# Fitting a nanobody to a PqqD family protein

The site on this target, a PqqD family protein, mixes hydrophobic side chains with acidic residues and loop backbone. A binder must cover the nonpolar surface while compensating any polar groups that it removes from water.

Target sequence: MNKDIEIKKSPKKLYIFSEDREIILEDNSKAYVLFEIIENGEKFLVLTNGEAFIFTKEVNNRLEELEDSGEIEILLDLLSDFLDENILVDKDGNSIMDKLILDSEETNE

Starting nanobody: QVQLVESGGGLVQPGRSLRLSCAASGYPVSSYDQAWYRQAPGKQRELVASILSSGITVYADSVKGRFTISRDNGKNTVYLQMNSLKPEDTAVYYCNVIFRKYWGQGTQVTVSS

This is the structural model for those sequences.
Amino acid sequence: MNKDIEIKKSPKKLYIFSEDREIILEDNSKAYVLFEIIENGEKFLVLTNGEAFIFTKEVNNRLEELEDSGEIEILLDLLSDFLDENILVDKDGNSIMDKLILDSEETNE
Amino acid sequence: QVQLVESGGGLVQPGRSLRLSCAASGYPVSSYDQAWYRQAPGKQRELVASILSSGITVYADSVKGRFTISRDNGKNTVYLQMNSLKPEDTAVYYCNVIFRKYWGQGTQVTVSS
């Protein structure tokens, strides 16, 4: 195994503000699914509203925001990998990464 | 320009306490997910504690109950209170905004008899 296993790892545009990603949270705000994962029979979803990441777990067919440090730590690692592979864009194809990540691409001032 | 400066490290005996400070400029600490990381020689940098913009705090299992992350929005500063220090806490400690890829010099914490 050599170090070049990252073939085709150039980030690709991901149009996140689509109806098939949309979830209406309990406060009637909108969020969009970035990815989901099932671990030990529990379903976790990482969402964004375009300004922040939201870490949730499905409990009794409802989404609850995570407060468990171990669960959030795991999801942060997975989100890091996800963002290495994807550039999140709005409906016009413009990157929203500067709104989500401080110093997302450069800034040497 | 975004800048974060770590301070407060030092050499201490096991069981003692230290408070690390992360003075931030160029952005408000309340608007982003802040975290402390550490890196011991020969190991990968690991997340120690984070305080999300929502106020939720997250801790690695190895520091739960001993470390407390907090922030002072008026001073634009993030803190890590480290109690009951152990030799395995020895590392260079860094603060950052989660997912930001630029790192400062960190502050050395050494716990030794």

All structures and outcomes here come from computed predictions of the interface, and no affinity has been measured. Each candidate is compared with its parent, the best design so far. Residues are numbered sequentially along each chain, without an antibody numbering scheme.

## 1. Y27Q+Y32R+F99E

Three nanobody aromatics become polar: Tyr27 and Tyr32 in CDR1, both against target Leu102, and Phe99 in CDR3, which meets target Phe53, Leu79, Ser80, Leu83 and Ile101. The calculation strongly disfavors the combination. No reliable pose emerges, probably because hydrophobic packing is lost, though no single change can be blamed.

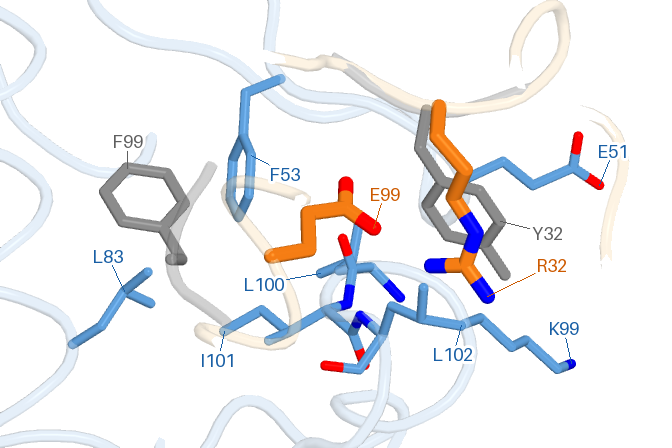
F99E and Y32R overlaid on the parent's pose near target Phe53, Leu83 and Leu102, with old side chains gray, new ones orange and target residues blue. Dashes in these pictures mark polar contacts in a single prediction; some don't hold up in repeat predictions, and the text doesn't count them.

## 2. Y27K

Lysine replaces CDR1 Tyr27, which rests on target Leu102. The predicted effect is strongly negative, and the nanobody's placement becomes uncertain. A flexible, charged chain is presumably a poor partner for leucine.

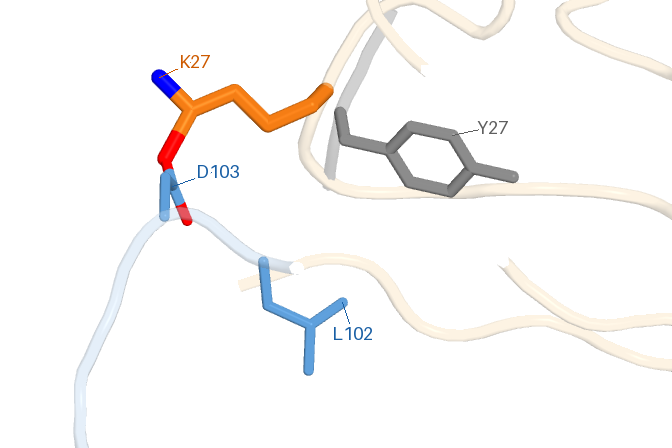
Y27K beside target Leu102 and Asp103.

## 3. Y27L

Leucine takes the place of the same tyrosine against target Leu102. This change is expected to hurt greatly. The complex cannot be modelled with confidence, suggesting that hydrophobicity alone is insufficient here.

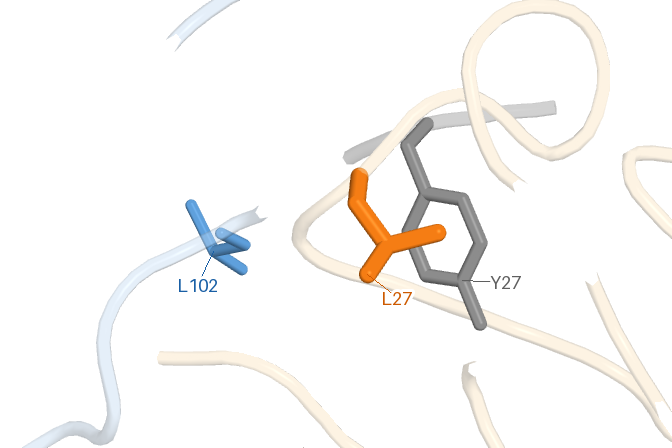
Y27L beside target Leu102.

## 4. Y27V

Tyr27 next gives way to the small, branched valine, again opposite target Leu102. The candidate is computed to be highly unfavorable and has no dependable pose. Lysine, leucine and valine all lack a flat ring, which may be what this position needs.

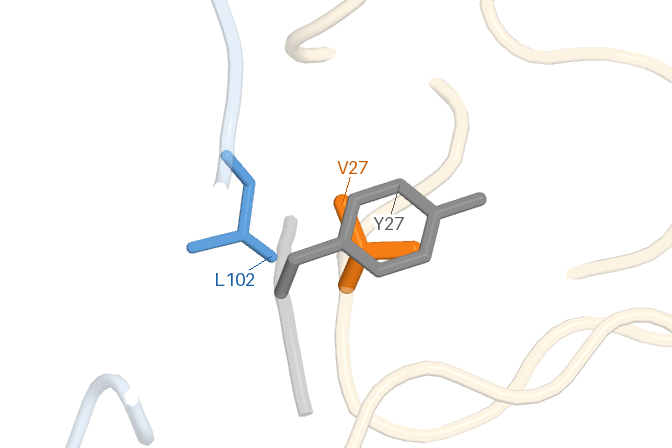
Y27V with target Leu102.

## 5. R100K

In CDR3, Arg100 lies against target Leu102, and lysine preserves its charge. The change is heavily disfavored by the calculation, leaving no trustworthy arrangement. In this parent, arginine's reach or planar guanidinium group may supply something that charge alone does not.

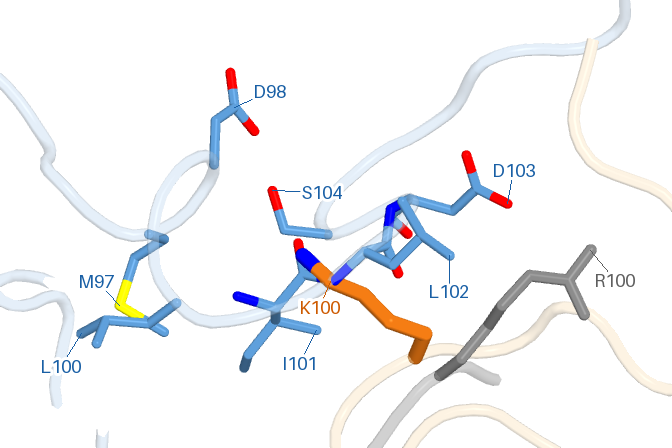
R100K overlaid on the parent's pose near target Ile101, Leu102 and Asp103.

## 6. F99I

Isoleucine replaces CDR3 Phe99 among target Phe53, Leu79, Ser80, Leu83 and Ile101. A large negative effect is predicted, with no convincing pose. The shorter, branched chain probably cannot span the patch that the ring covers.

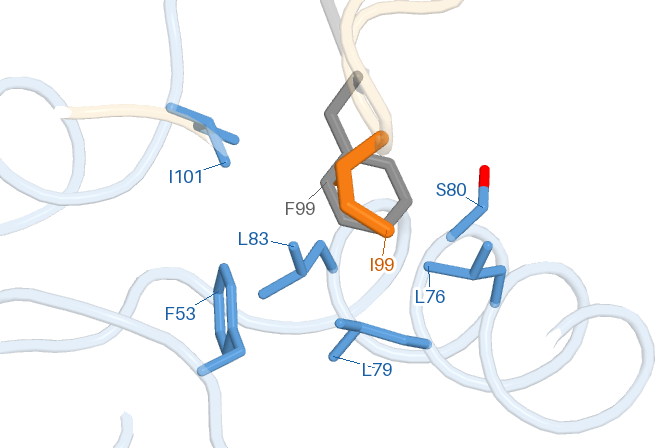
F99I among target Phe53, Leu76, Leu79, Leu83 and Ile101.

## 7. S54A

This change removes the hydroxyl from CDR2 Ser54, which only grazes target Glu65. It is expected to hurt, and the pose becomes unreliable. A hydroxyl could suit the nearby carboxylate, but so faint a contact hardly explains the result.

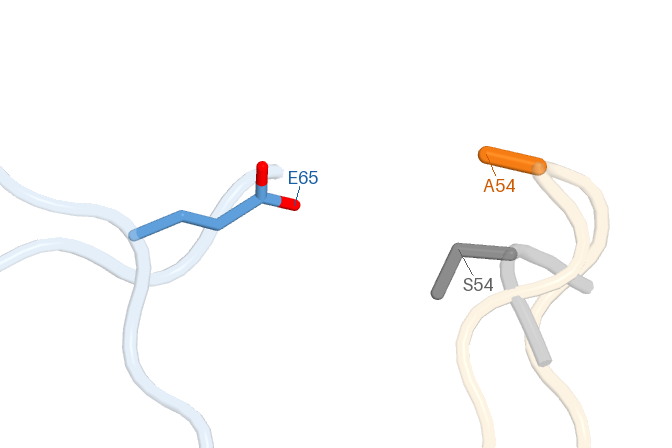
S54A near target Glu65.

## 8. I56T

CDR2 Ile56, lying along target Glu65 and Glu67, becomes threonine. The calculation is essentially indifferent, and the parent stays. Thr56 meets target Ile72 instead, so one contact may offset the loss of the others.

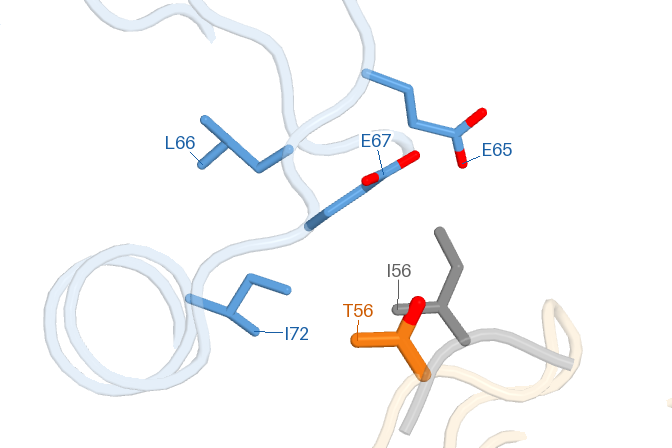
I56T with target Glu65, Glu67 and Ile72.

## 9. Y32K

Lysine replaces CDR1 Tyr32, another neighbor of target Leu102. The change is strongly favored by the calculation and is carried forward. Lys32 keeps that contact and adds hydrogen bonds to the backbone of target Glu51, Lys99 and Leu100, although nanobody Val97 leaves target Leu102. The likely advantage is an ammonium group that reaches carbonyls on separate stretches of the target.

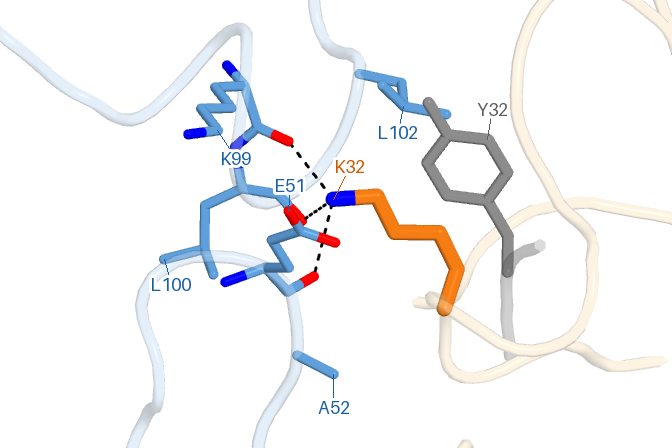
Y32K among target Glu51, Lys99, Leu100 and Leu102.

## 10. R100G

CDR3 Arg100, which now both rests on target Leu102 and hydrogen-bonds to its backbone, becomes glycine. The predicted effect is negative. Gly100 merely brushes target Ile101. Nanobody Asp33 and Lys64 gain hydrogen bonds to the target's Phe53 backbone and Ser69, respectively, and nanobody Val97 returns to target Leu102, but these gains apparently fall short of replacing arginine.

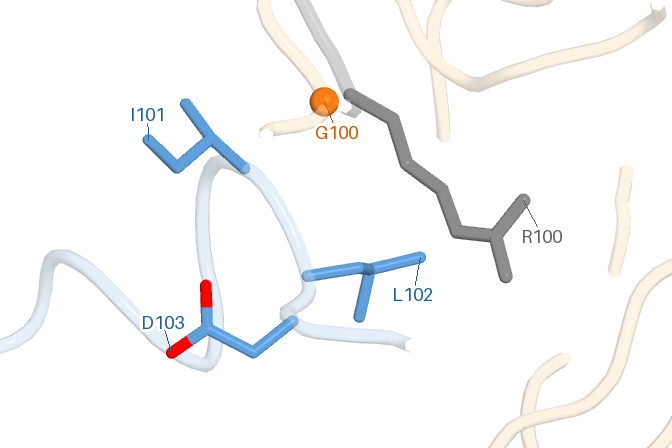
R100G near target Ile101, Leu102 and Asp103.

## 11. Y27F

Phenylalanine removes only the hydroxyl from CDR1 Tyr27, beside target Leu102. The change is computed to be about neutral and is not adopted. The ring keeps its contact, supporting the inference that aromatic shape matters more than the hydroxyl. In CDR2, Ser54 loses a hydrogen bond to target Glu65, and Ile56 trades that glutamate for target Ile72.

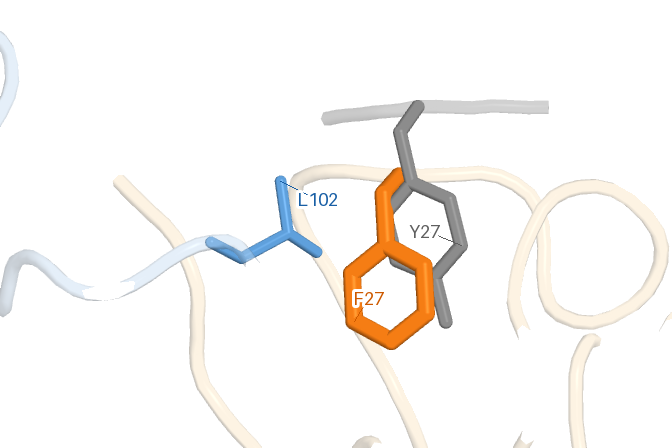
Y27F beside target Leu102.

## 12. D33V

Valine replaces CDR1 Asp33, which lightly touches target Ala52, Phe53 and Phe55. The calculation disfavors this candidate. Val33 finds no consistent partner, and CDR2 contacts shift as in candidate 11. Since that shift accompanies a neutral outcome there, lost polarity near the target backbone is a likelier cause.

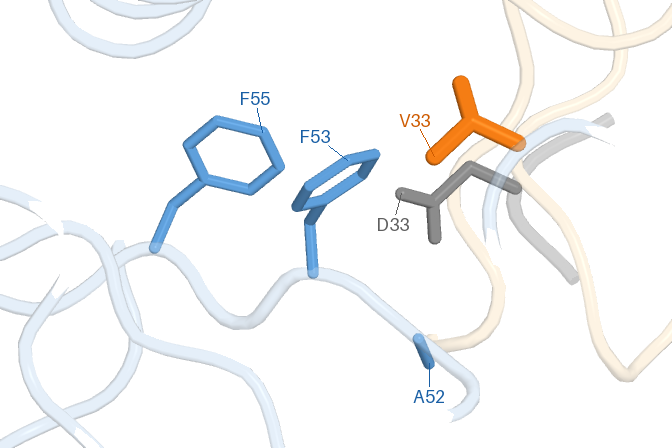
D33V near target Ala52, Phe53 and Phe55.

## 13. I98L

CDR3 Ile98, in marginal contact with target Leu76 and Ile101, becomes its isomer leucine. This is expected to help, and the candidate becomes the parent. Leu98 has the same faint contacts, which leave the gain unexplained.

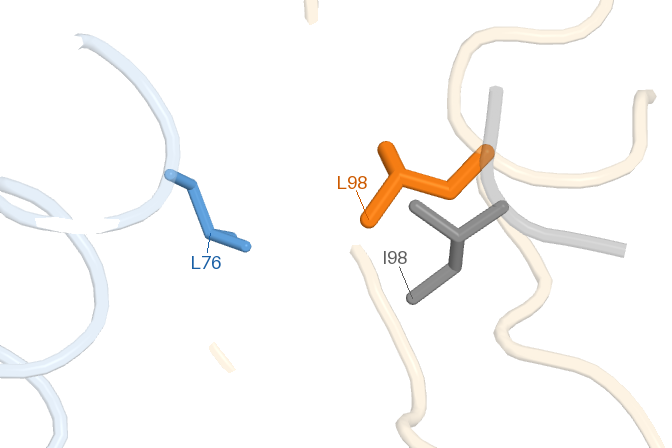
I98L near target Leu76.

## 14. Y59W

Tryptophan enlarges CDR2 Tyr59, which just reaches target Glu73. The predicted effect is negligible, so tyrosine remains. Trp59 lies against target Ser69 and hydrogen-bonds to it through its own backbone, while nanobody Val58 loses that serine, perhaps an even exchange.

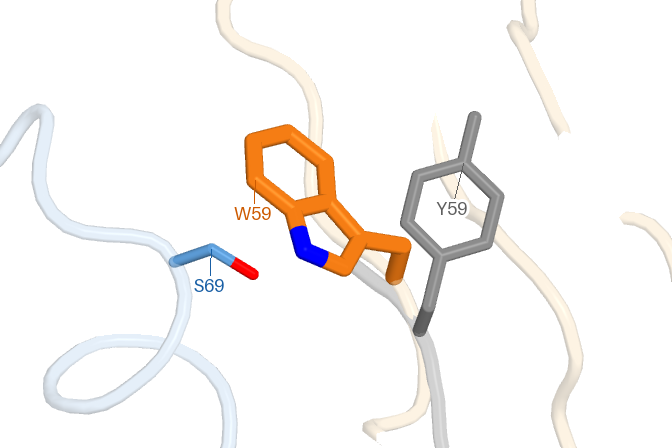
Y59W beside target Ser69.

## 15. D33N+R100G+Y102L

In the parent, CDR1 Asp33 skims target Phe53. CDR3 Arg100 contacts target Leu102 and hydrogen-bonds to its backbone, while CDR3 Tyr102 lies along target Asp103, Ser104 and Glu105. Together the changes are computed to be favorable, and all three are kept.

Nanobody Asn33 hydrogen-bonds to the backbone of target Phe53, Gly100 only grazes target Ile101, and the nanobody's new Leu102 meets the target's Leu102, which CDR1 Lys32 releases. Nanobody Lys101 now rests on target Ile101 and pairs with it backbone to backbone, giving up a hydrogen bond to target Asp103. This rearrangement may make arginine dispensable, although R100G alone is disfavored in candidate 10. No individual change can be credited.

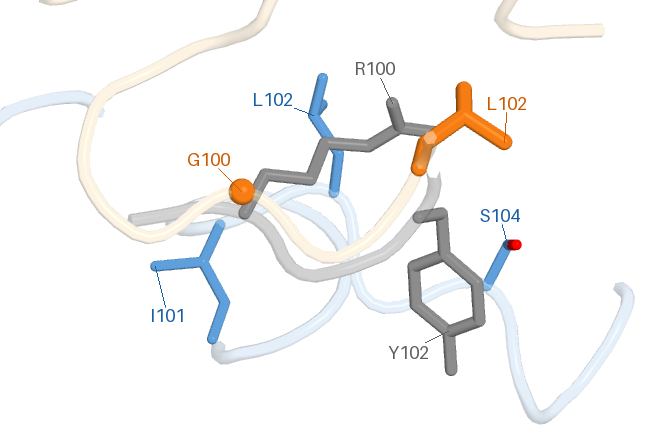
Y102L and R100G near target Ile101, Leu102 and Ser104, with the old binder overlaid on the new pose.

## 16. S53M

Methionine lengthens CDR2 Ser53, which scarcely reaches target Ala52. It is expected neither to help nor to hurt, and is not retained. Met53 settles against target Ala52 and Ile54, but nanobody Tyr59 loses a hydrogen bond from its backbone to target Ser69, possibly cancelling the benefit.

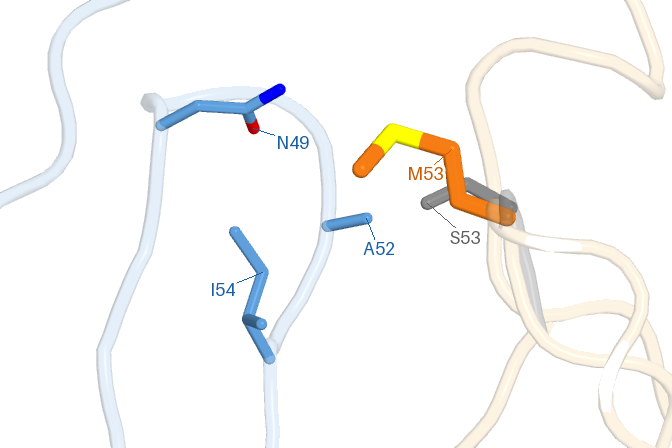
S53M with target Asn49, Ala52 and Ile54.

## 17. K101R

Arginine replaces CDR3 Lys101, which contacts target Ile101 and Asp103 and pairs with the former's backbone. The prediction hardly moves, and lysine stays. Arg101 preserves these contacts and adds a salt bridge to target Asp103, while nanobody Tyr59 loses its bond to target Ser69. The backbone pairing, available to either residue, may matter most.

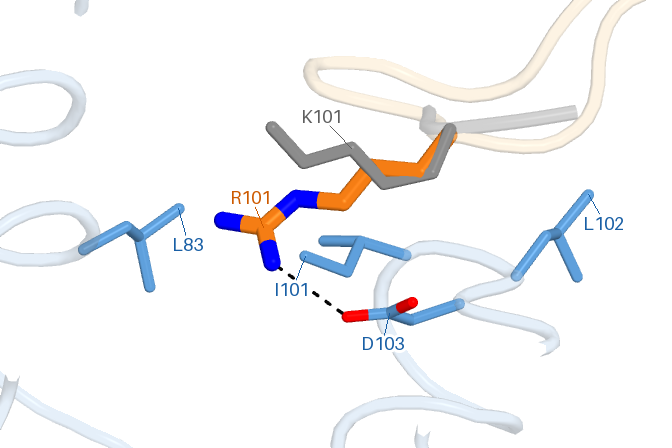
K101R near target Ile101, Leu102 and Asp103.

## 18. K32Y

Tyrosine returns in place of CDR1 Lys32, which now hydrogen-bonds to the backbone of target Glu51 and Lys99 and forms a salt bridge with that glutamate. The predicted effect is sharply negative. Tyr32 lies against target Glu51 and Leu102 and still bonds to target Lys99, but the polar links to the glutamate disappear, probably the main cost. Elsewhere, nanobody Leu98 gains contact with target Leu76, and nanobody Tyr59 loses its bond to target Ser69.

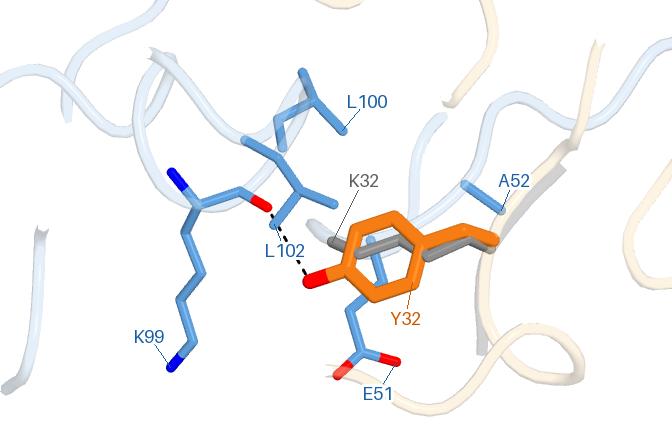
K32Y among target Glu51, Lys99 and Leu102.

## What the predictions favor

The best design is candidate 15, carrying Y32K+D33N+I98L+R100G+Y102L. The calculation strongly favors it over the start and models its interface with confidence.

Final nanobody: QVQLVESGGGLVQPGRSLRLSCAASGYPVSSKNQAWYRQAPGKQRELVASILSSGITVYADSVKGRFTISRDNGKNTVYLQMNSLKPEDTAVYYCNVLFGKLWGQGTQVTVSS

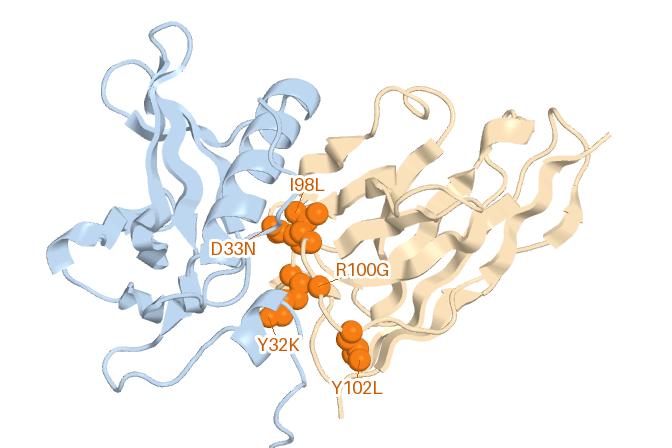
The final complex, with the target pale blue, the nanobody pale orange and side chains that differ from the start as orange spheres.

The predictions favor aromatic rings over the target's hydrophobic surface: tyrosine or phenylalanine at nanobody position 27 against target Leu102, and phenylalanine at position 99 against target Phe53, Leu76, Leu79 and Leu83. The clearest gain comes from lysine at position 32, which engages target Glu51 and the backbone of target Lys99.

Leucine is preferred to isoleucine at nanobody position 98. The nanobody's Asn33, Gly100 and Leu102 are favored as a set, with lysine or arginine at position 101 pairing with the target backbone. In CDR2, Ser54 is preferred beside target Glu65, while positions 53, 56 and 59 tolerate the changes tried.

The calculations argue against losing the rings at positions 27 and 99, restoring tyrosine at 32, placing valine at 33 or alanine at 54, and changing Arg100 alone to lysine or glycine. Extra packing or an added salt bridge does not by itself ensure better predicted binding.